Q: The target is single-stranded DNA-binding protein from Lactobacillus.

Target sequence: MVNKVTLTGFLASDPEKMFKDGCWSYTRMAVRCDEVIAECITTNLRVSDLLRTIQRGDPITIKGSLTNDYRVQVNWVTSPKFKYRRVPDNVQDIDDVWWD

Starting binder sequence: MSDRDLEELAKFVLRQLKKGREPDISDMFGGSRRRFRRFKKHYKKLVDEASPEDKKKGKRYFYYLYKSLFQ

Backbone model:
């Protein structure tokens, strides 16, 4: 049986840490993909740490699985906010490519 | 991805460029040339309305995004 969810879209809410008995239990957020808003949670510490750097409106890709209550349990996340490129300064021929 | 999403992505890029950051959005297109071309339409509209400095940054960023996807 296969239970895999991959969504590429935008955060619909700021990630929120949830606590039980004063201890972190999970992090929750909503992800909008087209007309669908998926309620997501993660108990993965690395995923939760990465989510601290993104906010509502930021682009995101998540991977996980559906739970019994129809939320997505996220075990992998990435974002354009985690990856930056180095753009060379020696650019003279920009106009011959990008508008055609 | 809807045109609304592509416009939001274009706005996100310009906000990041204004902060001196050049985000890598290559994976947002899922290998779709059509999605990239629709993105260009929204991105170009915003860049054409920008200040001369932001316009220069926006064109440079797009050139290297294009190269990363098609080179």

All structures and outcomes discussed here are a structural model's predictions, plausible but never measured.

The first candidate changes Y to F at position 64, in the binder's third helix. What happens?

A: It ranks about the same, so the starting sequence remains the working design. Either ring rests against target V87, P88 and V91, which suggests the hydroxyl adds little.

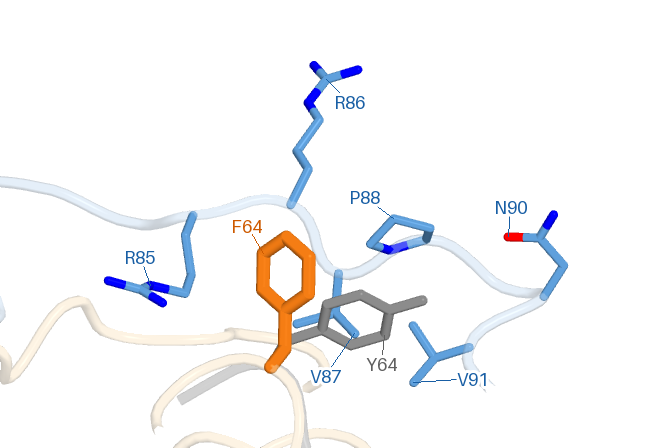
Y to F at position 64, with the old side chain gray, the new one orange, and target residues, including V87, P88 and V91, blue. These views use one predicted model apiece and draw its polar contacts as dashes; a bond that most other predictions lack is treated as absent in the text.

Q: What about L to Q at position 9, in the first helix?

A: Predicted binding is weaker. Leucine lies against target P59, whereas the glutamine candidate cannot be placed reliably. A polar amide probably suits proline's nonpolar ring less well.

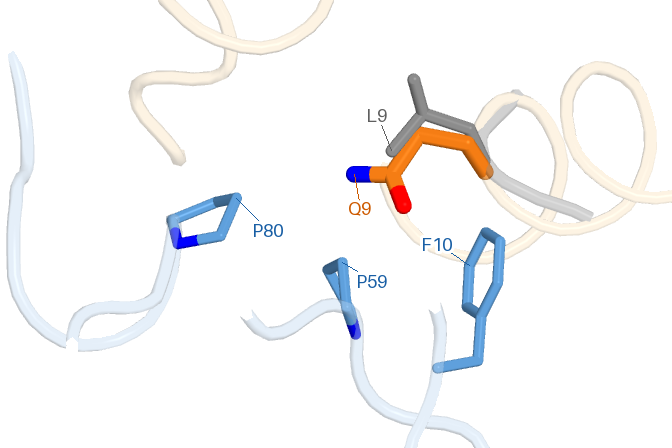
L to Q at position 9, overlaid on the earlier pose beside target F10, P59 and P80.

Q: And L to Y at the same position?

A: This ranks worse too, again with an uncertain binding position. The spot beside target P59 may prefer a nonpolar side chain of modest size, and leucine stays.

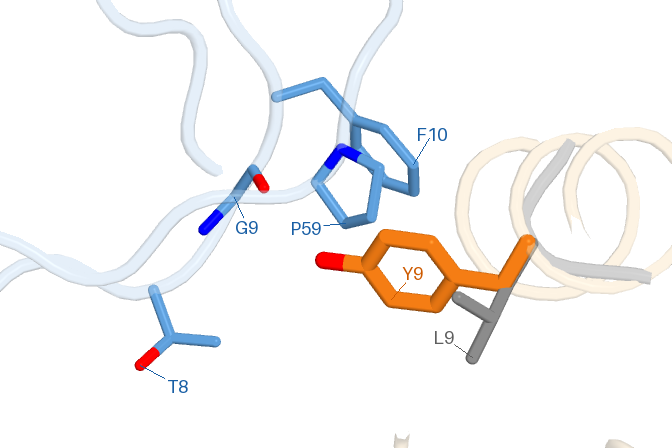
L to Y at position 9, overlaid on the earlier pose near target F10 and P59.

Q: What does K to M at position 59, in the third helix, do?

A: Predicted affinity is essentially unchanged, and lysine is retained. Both side chains lean on target W99, so this contact seems not to need a charge.

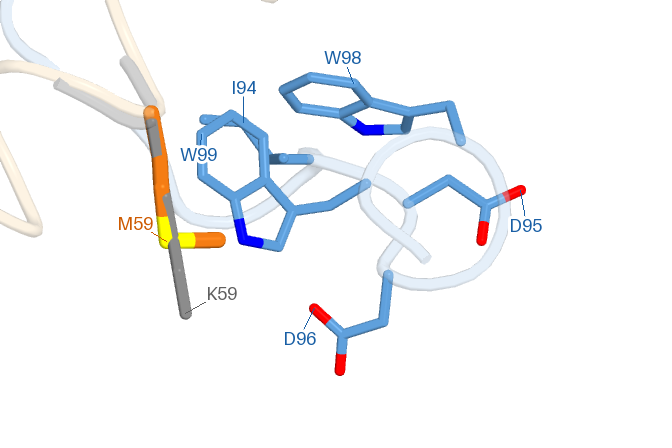
K to M at position 59, with target D96, W98 and W99.

Q: Further along that helix, how does S to G at position 68 fare?

A: The predicted effect is neutral, so serine stays. Its hydrogen bond to target R85 disappears, as does one from binder E22 to target V87. Binder D24 settles against target R85, perhaps compensating.

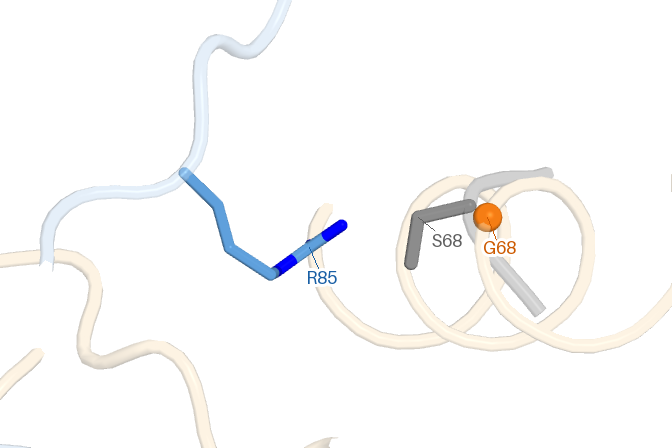
S to G at position 68, beside target R85.

Q: What comes of E to Y at position 8, in the first helix?

A: Predicted affinity increases, and the mutation enters the working design. Tyrosine keeps the contact with target F10 and also reaches target G57, touching it and hydrogen bonding to its backbone. These gains apparently outweigh losses elsewhere, including binder D27's salt bridge to target K83.

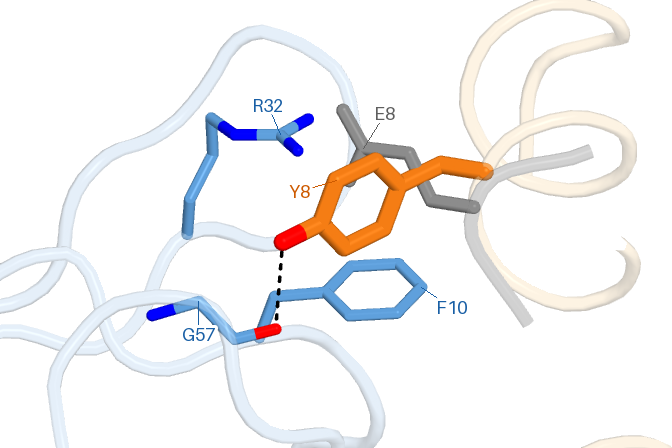
E to Y at position 8, with target F10, R32 and G57.

Q: One turn along, what about F to M at position 12?

A: Predicted binding is much weaker. Phenylalanine sits against target P59 and K81, and with methionine the model finds no dependable arrangement. A flexible chain may be a poor substitute for the broad, rigid ring.

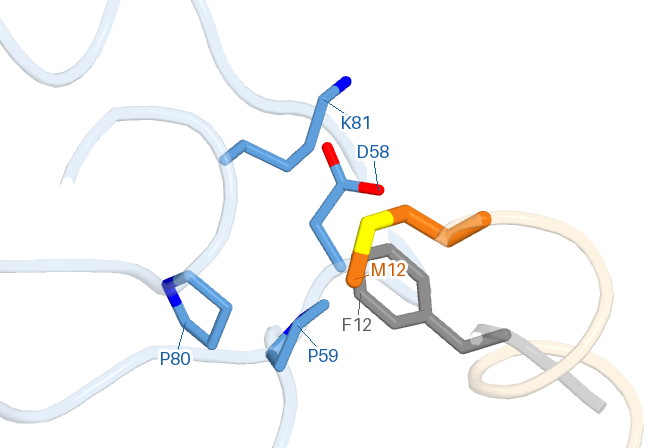
F to M at position 12, with target P59, P80 and K81.

Q: And D to F at position 5, in the same helix?

A: The modelled interface deteriorates. Aspartate touches target F10 and forms a salt bridge with target R32, while phenylalanine shifts to target T8 and G9. Binder M28 also loses contact with target T8 and P59. These losses probably cost more than is gained by removing a negative charge near target D34.

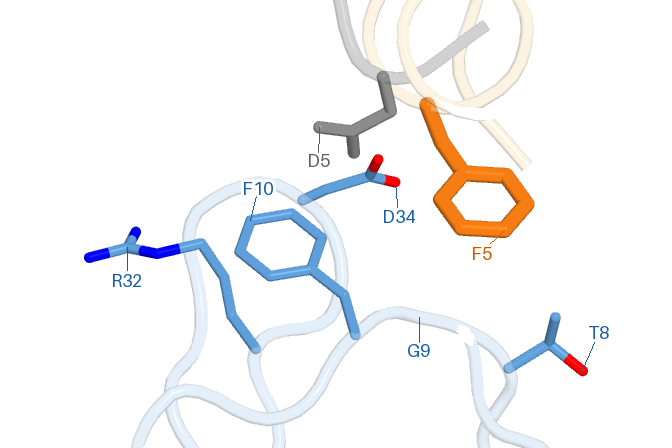
D to F at position 5, with target T8, G9, F10, R32 and D34.

Q: In the loop after that helix, what does E to K at position 22 do?

A: The ranking hardly moves, and glutamate stays. Both residues touch target V87 and make a backbone-to-backbone hydrogen bond with target R85, which lysine also leans on. Reliance on the backbone could explain why either charge is tolerated.

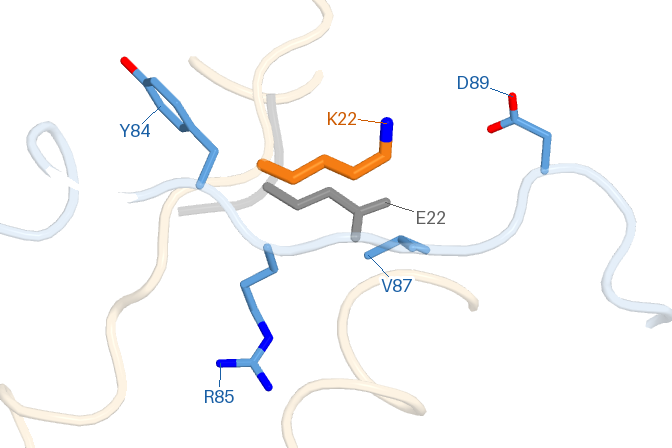
E to K at position 22, with target R85 and V87.

Q: Back at position 64, what about Y to S?

A: The predicted effect is negative. Serine gains a hydrogen bond to target R85 but gives up the contacts with target V87, P88 and V91. Since phenylalanine is tolerated, the ring's nonpolar surface is probably what counts.

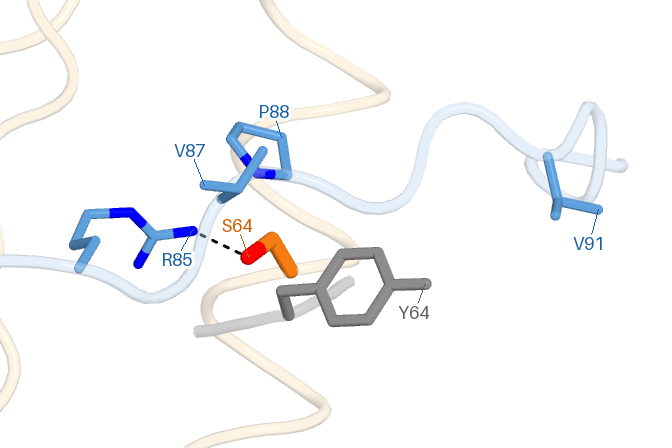
Y to S at position 64, with target R85, V87, P88 and V91.

Q: How does D to E at position 24, in the loop, turn out?

A: Predicted affinity increases greatly, and this becomes the working design. Glutamate preserves the backbone hydrogen bond to target K83 and the salt bridge to target R85, while its packing spreads from K83 to target Y84 and R85. The extra methylene plausibly lets it lie better along this stretch. Other contacts shift too, with binder F12 regaining target P80 and binder Y66 meeting target W98.

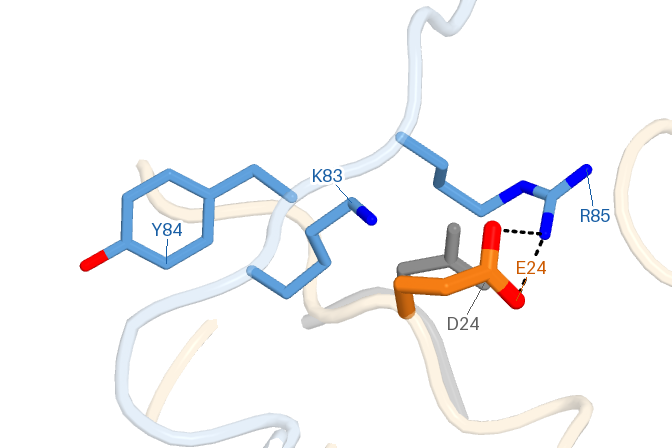
D to E at position 24, with target K83, Y84 and R85.

Q: What about D to P at position 27, in the same loop?

A: That candidate ranks far worse. Both residues only graze the target around T8 and T61, so their direct contacts do not explain it. Proline may distort the loop, consistent with binder E24 losing its packing against target Y84 and R85.

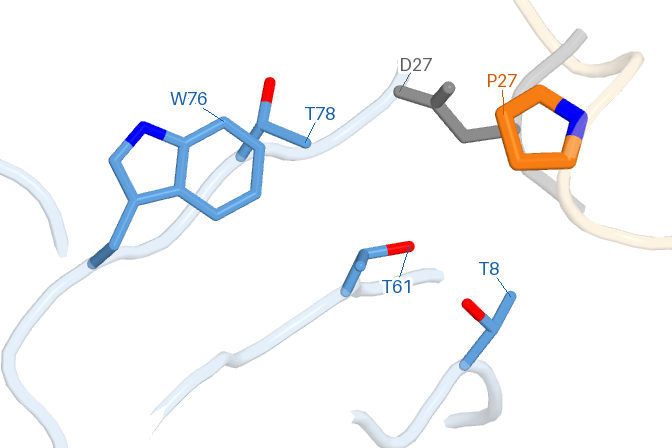
D to P at position 27, with target T8, T61, W76 and T78.

Q: Next door, what follows from M to F at position 28?

A: The modelled interface improves, and the working design takes the mutation. Phenylalanine covers the same target residues as methionine: T8, G9, F10, P59 and P80. A rigid ring may fill this largely nonpolar patch better. Binder M1 now meets target F10 and binder D27 hydrogen bonds to target T61, although binder L9 leaves target P59.

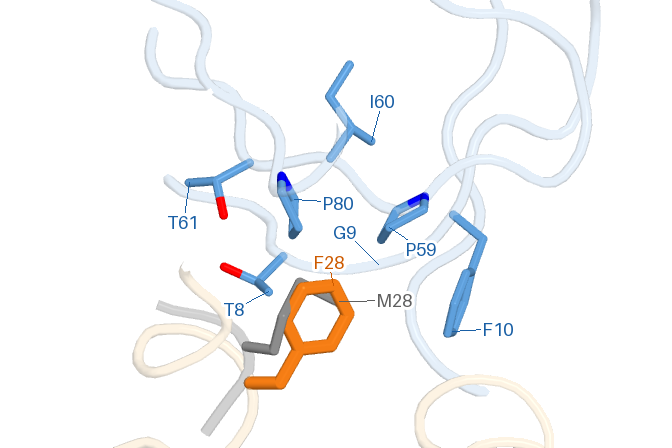
M to F at position 28, with target T8, G9, F10, P59 and P80.

Q: At the binder's N-terminus, what about M to F at position 1?

A: Predicted affinity decreases sharply. Methionine touches target F10 while its backbone hydrogen bonds to target D34. The candidate has no trustworthy placement, so a poor fit for the stiffer ring is only a guess.

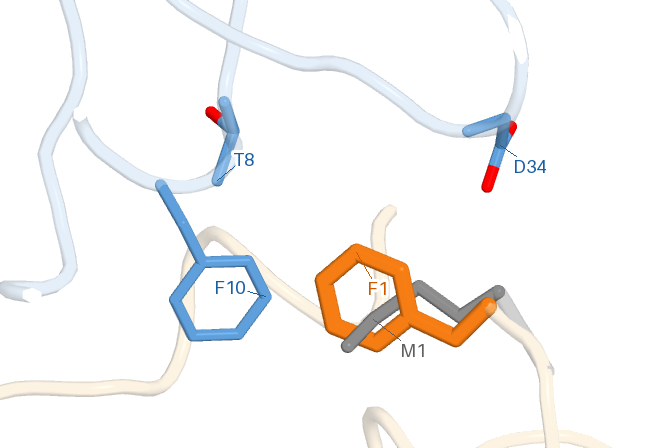
M to F at position 1, overlaid on the earlier pose near target T8, F10 and D34.

Q: What does D to E at position 27 do?

A: The predicted effect is strongly negative. The charge and the hydrogen bond to target T61 both survive, so these do not account for it. Binder F28 loses target F10, hinting that the longer side chain disturbs its neighbour.

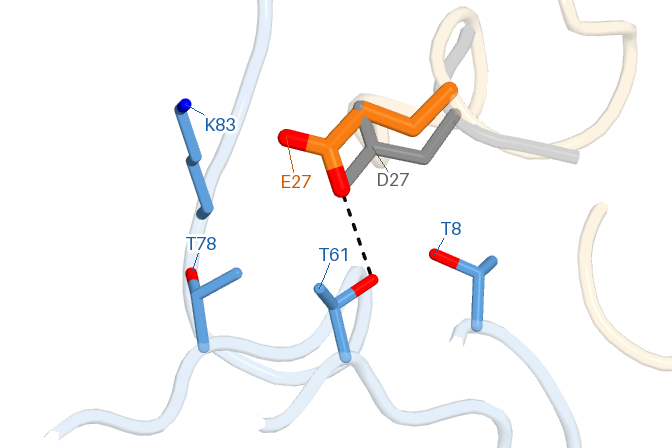
D to E at position 27, with target T8, T61, T78 and K83.

Q: And Y to A at position 63, in the third helix?

A: Predicted binding is weaker. Tyrosine lies against target I94 and W98, whereas alanine scarcely reaches target V91 and I94. A methyl group is probably too small to cover this hydrophobic surface.

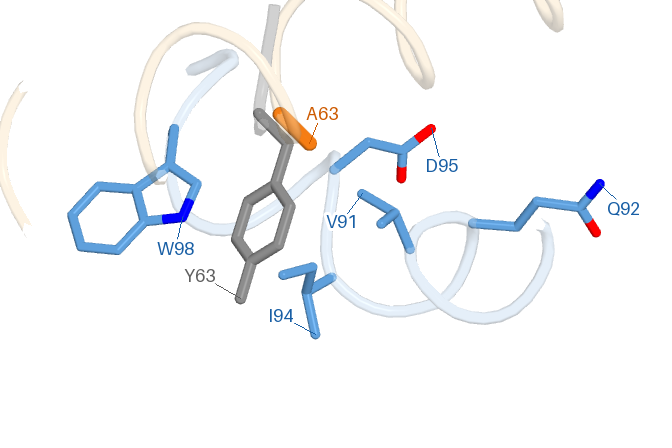
Y to A at position 63, with target V91, I94 and W98.

Q: In the second helix, how does V to W at position 47 fare?

A: It ranks far worse. Valine nestles against target W99, but with tryptophan the model cannot settle on how the proteins meet. There may be no room for so large a ring.

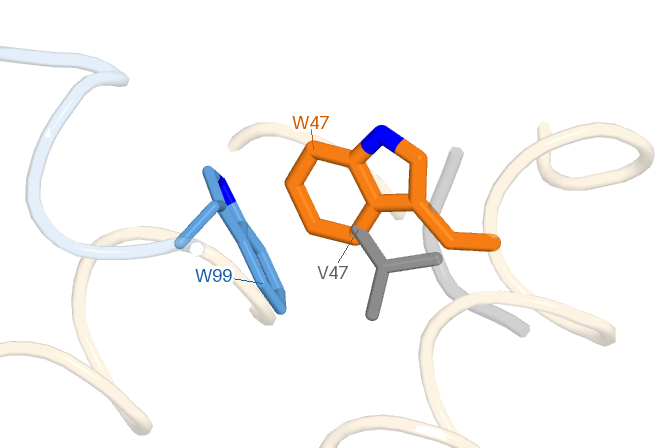
V to W at position 47, beside target W99.

Q: What about D to N at position 27?

A: Predicted affinity decreases. Asparagine is similar in size but uncharged, and it loses the hydrogen bond to target T61, only brushing the surface. Taken with proline and glutamate, this suggests that aspartate's length and charge both matter.

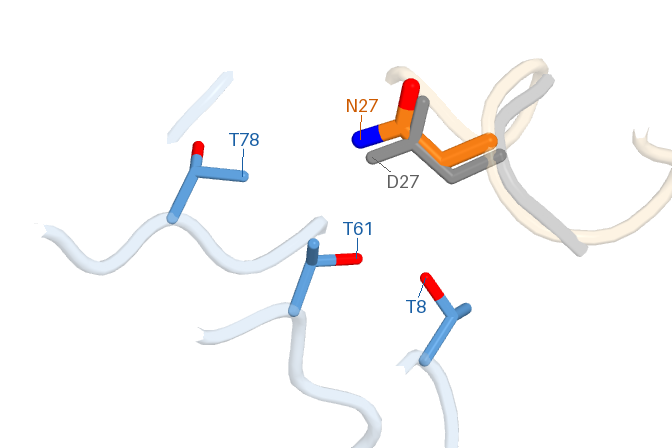
D to N at position 27, with target T8, T61 and T78.

Q: And Y to R at position 43, in the second helix?

A: The modelled interface deteriorates badly. Tyrosine rests on target W99, while the arginine candidate lacks a well-defined binding arrangement. An aromatic ring probably suits this spot better than a flexible, charged chain.

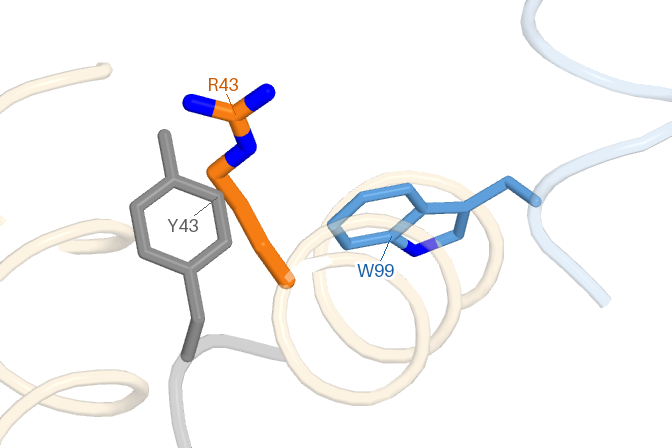
Y to R at position 43, overlaid on the earlier pose beside target W99.

Q: Which design ranks best overall?

A: It is the working design carrying E to Y at position 8, D to E at position 24 and M to F at position 28. It ranks far better than the start, and its interface is predicted with confidence.

Final sequence: MSDRDLEYLAKFVLRQLKKGREPEISDFFGGSRRRFRRFKKHYKKLVDEASPEDKKKGKRYFYYLYKSLFQ

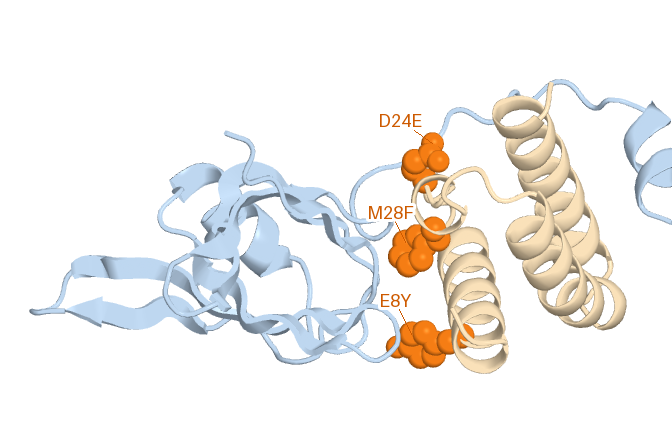
The whole final complex, with the target pale blue, the binder pale orange and the side chains that differ from the start as orange spheres.

Q: What does this target want from a binder?

A: The predictions favor contact with three regions. Around target F10, G57, P59 and P80, they favor aromatic rings at binder positions 8, 12 and 28, with Y8 adding a hydrogen bond. Rings are not preferred everywhere nearby: binder M1, D5 and L9 each rank above the aromatic replacement tried, and D5 pairs with target R32.

Along target K83 to V91, they favor backbone hydrogen bonds from binder positions 22 and 24, a glutamate at 24 to pair with target R85, and a ring at 64 against target P88. Around target I94, W98 and W99, they favor binder Y43 and Y63 with a compact V47.

Binder positions 22, 59 and 68 tolerate the mutations tried, without gain. The predictions argue against removing the rings at 12, 43, 63 and 64, putting glutamine at 9 or tryptophan at 47, and replacing D27, even with its closest chemical relatives.